Designing a minibinder against FbpC

The binder covers a patch of FbpC, a putative bacterial ABC transporter ATP-binding protein, where loops run between pieces of helix and strand. The surface mixes aromatic and aliphatic side chains with charges of both signs.

Target sequence: MFLNVESVSVRYGHRTARAAVDAVSIGLAAGEIGVLLGPSGCGKTSLLRAVAGLERAAAGRITMAGRTLSDAAAGLHLAPETRRVGMVFQDYALFPHLTVAENVGFGLKALPRAEREARIAAMLALVGLGHAARRAPHQLSGGQQQRIALARALAPRPELLLLDEPFSSLDADLRESLAQELRTILKDSGTTALLVTHDQLEAFALGDVVGVMHDGRLEQWADPYTLYHRPASRFVAGFIGHGVFAPARVAADGGRPALQTPLGALAGTAECPLPGAFPGDDCELLLRADDVVHDDTSPVKACIERKAFRGAEFLYTLRLAGGERLLAHVPSHHDHAIGEWIGIRAEVDHLVTFPREAAR

Starting binder, 86 residues: RKDDDDDEFDKVDIKDLERLLKRIQKNFDDDDTKYYVVKYAQKVKEQGDEELIKFLKEIIRLAIEEADDPEYKEFYEQIFLDVFFF

Predicted complex (target, then binder):
Amino acid sequence: MFLNVESVSVRYGHRTARAAVDAVSIGLAAGEIGVLLGPSGCGKTSLLRAVAGLERAAAGRITMAGRTLSDAAAGLHLAPETRRVGMVFQDYALFPHLTVAENVGFGLKALPRAEREARIAAMLALVGLGHAARRAPHQLSGGQQQRIALARALAPRPELLLLDEPFSSLDADLRESLAQELRTILKDSGTTALLVTHDQLEAFALGDVVGVMHDGRLEQWADPYTLYHRPASRFVAGFIGHGVFAPARVAADGGRPALQTPLGALAGTAECPLPGAFPGDDCELLLRADDVVHDDTSPVKACIERKAFRGAEFLYTLRLAGGERLLAHVPSHHDHAIGEWIGIRAEVDHLVTFPREAAR
Amino acid sequence: RKDDDDDEFDKVDIKDLERLLKRIQKNFDDDDTKYYVVKYAQKVKEQGDEELIKFLKEIIRLAIEEADDPEYKEFYEQIFLDVFFF
């Protein structure tokens, strides 16, 4: 592993109930892009800052390219400026009194003038802003400022690039395309990167490996496909995508094992066998909005409690007769009223189940 | 706004940095303060004086510790990472 984070903890203030980061382990290969995802306050920024050396690790060890950056047990904390990392902060932190070219070349003053000017030009070309070299930051859009911050961070040829919510100040419709563009830039430069975001679309567009964090702990560290289709915990399953949980039980249906759900009996497949190891055979079934379809012929009816227009489809919040709530995507040309009961059925390729959680 | 005047600026000494520290303590989100921080960081690094570098690093570290505003904190952290990268 090029970057190795080993059981790292970060604490602020007292040693009371919970660390901001609690024994998190991640690794990145050279040229790999890792993304930390999770709700606000889950510890993802604190972990990123610990890798940068801007926060001390209370426990654990961080190594990069065979060098130890942090080792809490040994009392080792390499100063941030010696770690050979670049950083793009959430607010970009561009120097407002410097031109675009001066921002990008800020850390290059030790280079000969000709080499510095060539590097600045190359970095501006890389981010598609070669024509903007003499402009001031305030003359640029947020997306252009983000690209200048990226160019500045890459200019000194860091061994690792760290990005803290680099798209958070941009329009939501631009974030996925900019994440794809950033991925291309990083891959073309061969740069290893660790990025923090709360946006799943950014994470899946950008990351080779994605980690889901919750309450200071890492729930899963896997490629996007595995996070989505094989979530390691109930939290990941509910956090990724538009997922809800339905109560379920493994029981016989016509003499054959089936998963009994509020939507009817669901059969297992060879790729996704029925769960059989839960106490009392009780479990929870993950149902995403795409797993529930409108079907006028179904005996299972649900009441529309909320609907949200998404363009080509509605996102419905449905309530079953038993009180269970589900989500469904329905094509927008099928516009049903709030309070209307419609037929629904489950349409799932794979059954993702978890043990029944205790009532709170 | 004159780029040529910046190239002719005199050497930065300990008294300049002491004034910078007082300015940061009084009004650390001021545009003029940010201007001097960037200018002095570049000059001190060019001069190569280890004692001035150490003092400037401490000034920036104190500014980071005192910052309530994330944007202000990130400004000083970016200077720390970019100027002192090596």

Every structure and outcome here comes from prediction, and none from measurement. Each mutant is made from the current lead, the best design so far, and compared with it. Replacements are always in the binder, which begins by meeting the target mainly through helices 2 and 4.

1. Problem: How does Y35N+E74K+F75I compare with the starting design? Solution: It ranks far lower, with no reliable binding pose. In the lead, Y35 of helix 2 rests against target H97, while E74 and F75 of helix 4 touch target F89 and F95, respectively. Losing the aromatic rings may outweigh any attraction between the new lysine and target D91, but the effects cannot be separated.

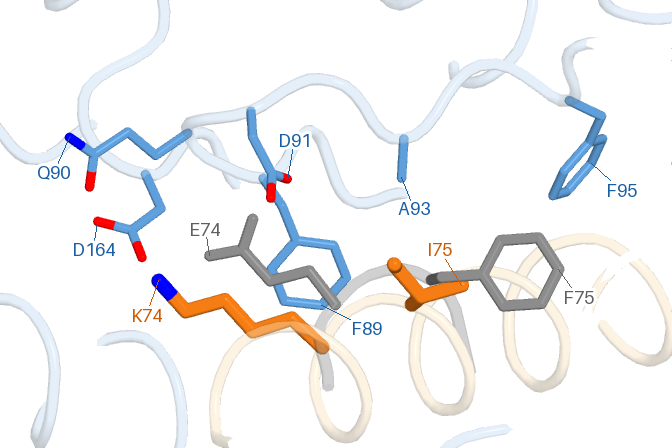
E74K and F75I near target F89, D91 and F95, with old side chains gray, new ones orange and target residues blue. In every panel, a dashed line is a polar contact in that particular model; only those that persist from model to model count as bonds in the text.

2. Problem: What does E46K+F84L do? Solution: It is predicted to impair binding severely, and its placement is uncertain. Binder E46, in helix 2, forms a salt bridge with target K109, so lysine would turn attraction into repulsion. Leucine also shrinks F84, in helix 4, which lies against target E81. Either could be responsible.

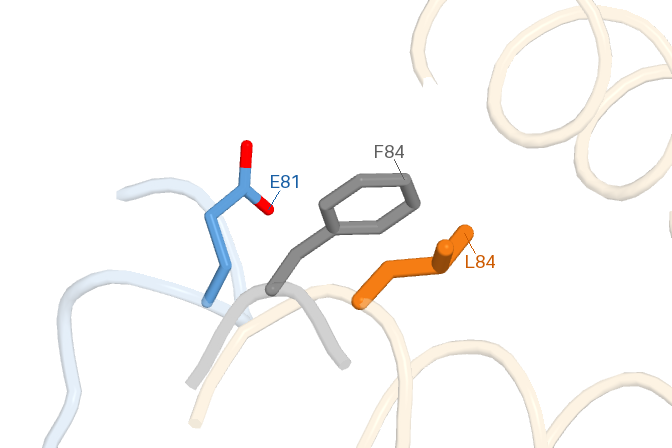
F84L beside target E81.

3. Problem: How does E46K fare within E46K+K73F+E77R? Solution: This mutant scores far below the lead and finds no convincing pose. Phenylalanine removes the like-charge pairing of binder K73 with target R49, but arginine at 77 would create another where E77 makes a salt bridge. Reversing the charges at 46 and 77 plausibly costs more than K73F could return.

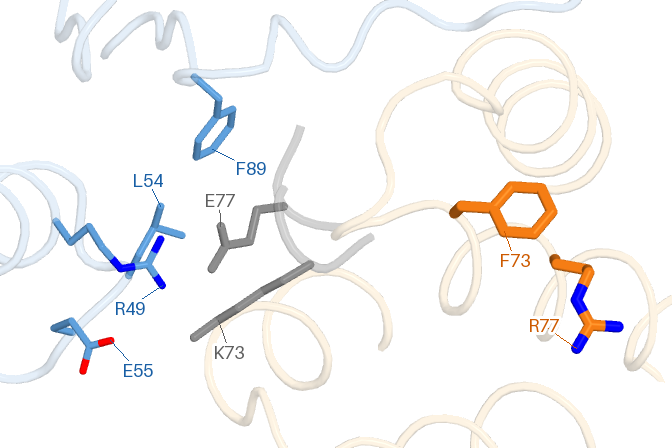
E77R and K73F, laid onto the lead's pose, near target R49, L54 and F89.

4. Problem: What if two side chains are shortened, in E46D+Q78N? Solution: The mutant ranks lower, and its docking is unresolved. Binder Q78, in helix 4, sits among target F89, A93 and F95 and hydrogen-bonds to target R152. Both replacements keep their functional groups but may hold them poorly for their partners, target K109 and R152.

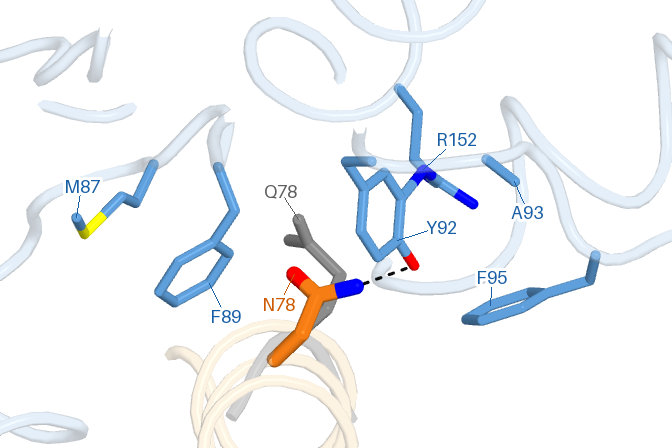
Q78N among target F89, A93, F95 and R152.

5. Problem: What follows from V38N alone? Solution: It scores far below the lead, with no dependable pose. Binder V38, in helix 2, nestles among target F95, H97, L98 and F106. Asparagine is similar in size but polar, and burying its amide in this largely hydrophobic site is probably costly. The starting design remains the lead.

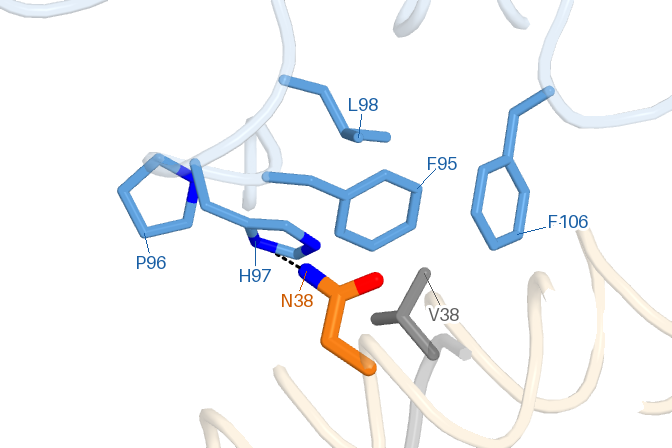
V38N facing target F95, H97, L98 and F106.

6. Problem: Where does Q42M+L81I rank? Solution: It ranks higher and becomes the current lead. In helix 2, Q42 touches only target F106, whereas methionine also reaches target L98 and K109, suggesting that a flexible nonpolar chain suits this spot. In helix 4, isoleucine at 81 keeps target M87 and trades target P80 and F89 for L54. The pair shares the credit.

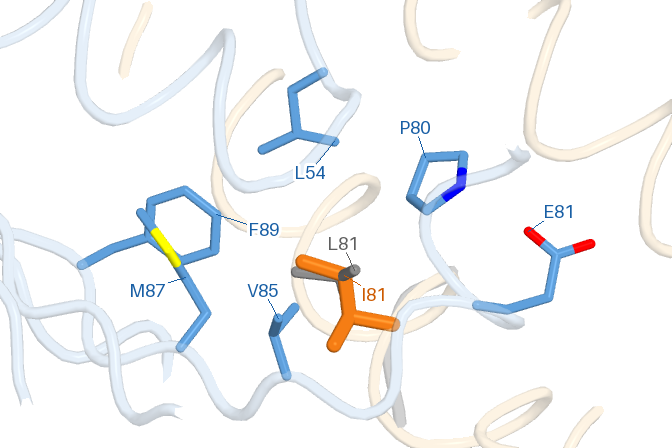
L81I near target L54, P80, M87 and F89.

7. Problem: What is the effect of E77D? Solution: The mutant ranks far lower. Yet aspartate, like glutamate, forms a salt bridge with target R49 and touches target L54 and F89. Further along helix 4, binder I79 loses target F106. The shorter chain might shift the helix, but the contacts do not explain so large a drop.

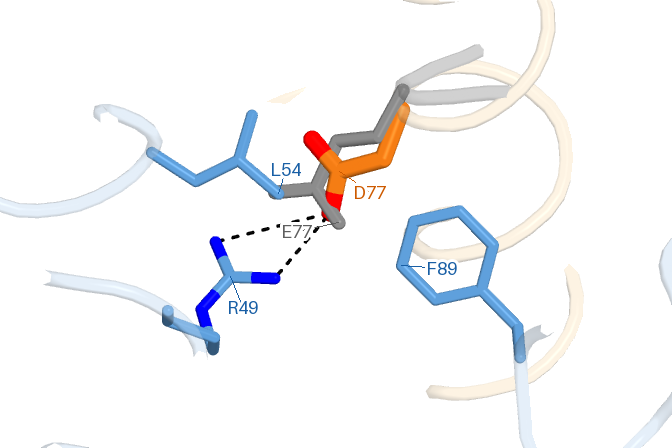
E77D beside target R49, L54 and F89.

8. Problem: And the combination E77D+Q78D+V83F? Solution: It too scores far below the lead, and cannot be placed reliably. Aspartate at 78 would put a charge beside target F89 and F95, while phenylalanine adds bulk where binder V83 meets target F106. Since E77D alone causes a large drop, neither companion can be judged.

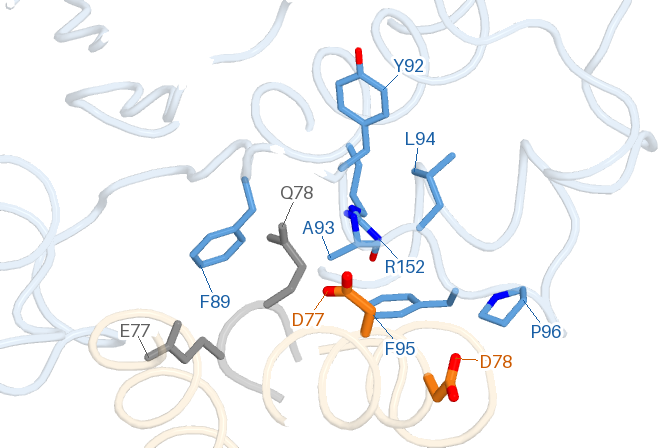
Q78D and E77D, laid onto the lead's pose, near target F89, F95 and R152.

9. Problem: What happens with E74H? Solution: It is predicted to improve binding and is carried forward. Binder E74 lies uncomfortably near the negative charges of target D91 and D164. Histidine keeps the contact with target F89, and now leans on and hydrogen-bonds to target D91. Exchanging repulsion for a hydrogen bond likely explains the gain.

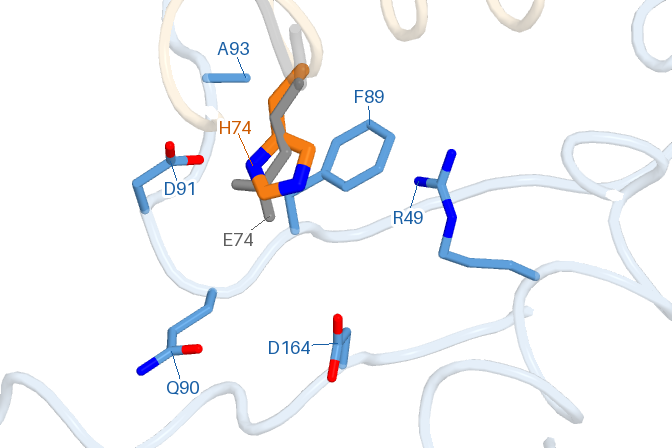
E74H near target F89, D91 and D164.

10. Problem: How does F75Y+F84Q compare? Solution: It scores above the current lead and takes its place. Tyrosine preserves the aromatic contact with target F95. Glutamine at 84 still touches target E81 and adds hydrogen bonds to the backbone of target R84 and V85, which a phenyl ring cannot offer. Binder K45 also gains bonds to the target backbone, though binder K57 loses its salt bridge with target E81. Neither replacement is tested alone.

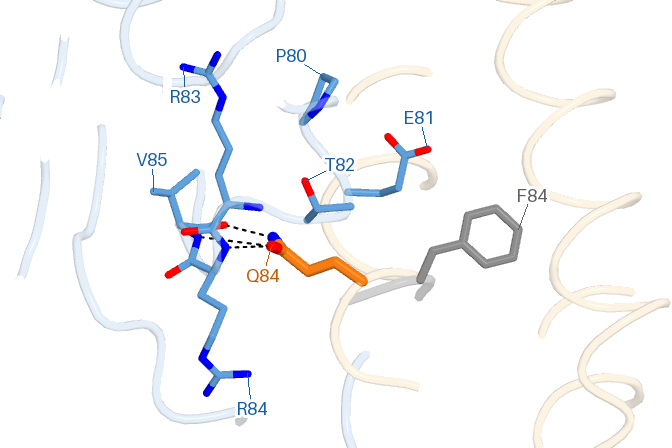
F84Q beside target E81, R84 and V85.

11. Problem: What comes of F28P+K45V? Solution: It ranks about level with the lead, which stays. Binder position 28 is in a loop with no lasting target contact either way. In helix 2, valine at 45 still touches target K109 but gives up lysine's hydrogen bonds to the backbone of target F106 and L108. Those bonds may be dispensable, or offset by new contacts such as binder Y75 with target P96.

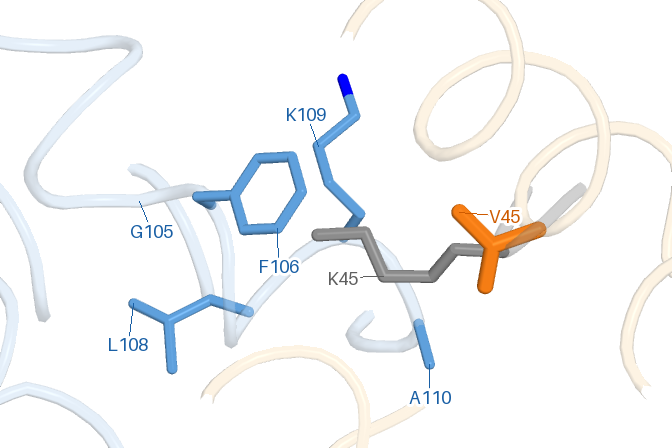
K45V near target F106, L108 and K109.

12. Problem: How does V83G fare? Solution: It ranks lower. Binder V83 only grazes target F106, and glycine makes no stable contact. Elsewhere, binder A41 loses target F106 and binder K45 loses its backbone bonds. Glycine may loosen helix 4, so even a side chain that scarcely meets the target could matter structurally.

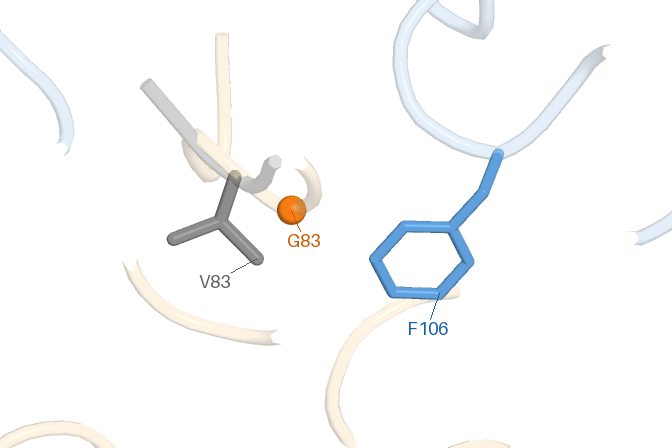
V83G beside target F106.

13. Problem: Where does R61Y+Q78S+F80L stand? Solution: It scores above the lead and is adopted. In helix 3, tyrosine at 61 exchanges a salt bridge with target E81 for a hydrogen bond and close contact. Serine at 78 gives up target M87, A93 and F95 but keeps target F89 and hydrogen-bonds to target R152. Leucine at 80 retains target P80 and E81. The smaller side chains may let helix 4 settle differently, as binder I81 gains target G86 and F89, but no single replacement is isolated.

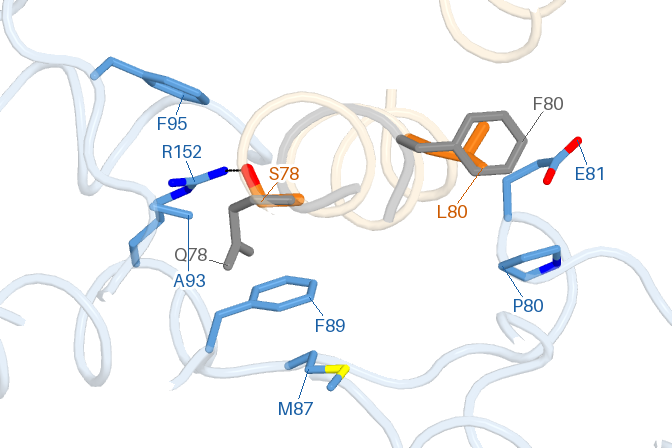
Q78S and F80L near target P80, E81, F89 and R152.

14. Problem: What does Y61L+I81W+D82N do? Solution: It is predicted to impair binding sharply and is set aside. Leucine at 61 loses the hydrogen bond to target E81, and asparagine at 82 loses the salt bridge with target R152. Tryptophan at 81 spreads to target A52, L54, P80 and V85, yet binder A41 and K45 lose their hold on target F106. The lost polar pairings or the added bulk may be responsible, and touching more residues does not compensate.

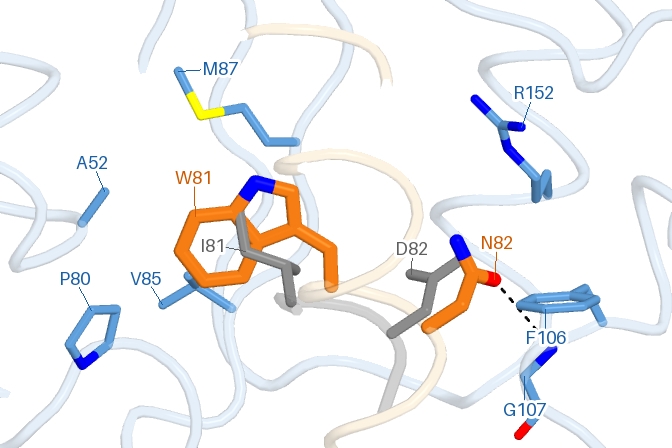
I81W and D82N near target A52, V85, M87, F106 and R152.

The best design overall is mutant 13, carrying Q42M+R61Y+E74H+F75Y+Q78S+F80L+L81I+F84Q. It ranks far higher than the start, and its interface is predicted with confidence.

Final binder: RKDDDDDEFDKVDIKDLERLLKRIQKNFDDDDTKYYVVKYAMKVKEQGDEELIKFLKEIIYLAIEEADDPEYKHYYESILIDVQFF

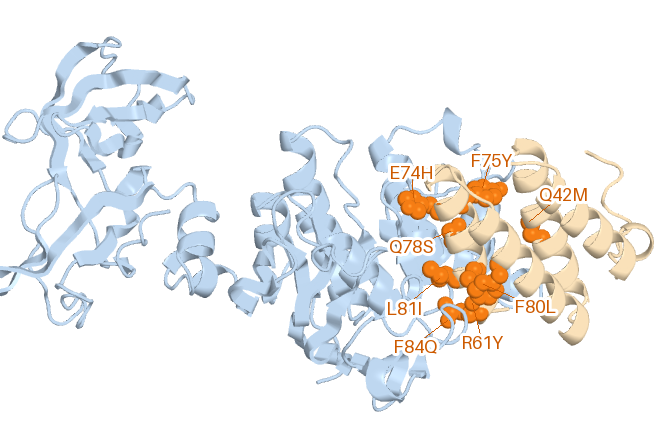
The final complex, with the target pale blue, the binder pale orange and side chains that differ from the start as orange spheres.

The predictions favor a binder that covers target F95, L98 and F106 with nonpolar or aromatic side chains: V38, M42, Y75 and I79. Along helix 4, they favor histidine at 74 facing target D91, glutamate at 77 facing target R49, and a medium-sized aliphatic residue at 81 against target M87. Polar partners complete the modelled interface, with binder S78 and D82 meeting target R152, binder Y61 meeting target E81, and binder Q84 bonding to the backbone of target R84 and V85. The evidence for these comes only from combined replacements.

The clearest things to avoid are a polar amide at binder position 38, an acid at 74, the shorter aspartate at 77 and glycine at 83. With less certainty, the predictions also disfavor positive charges at 46 and 77, and tryptophan at 81 combined with the loss of the polar pairings at 61 and 82.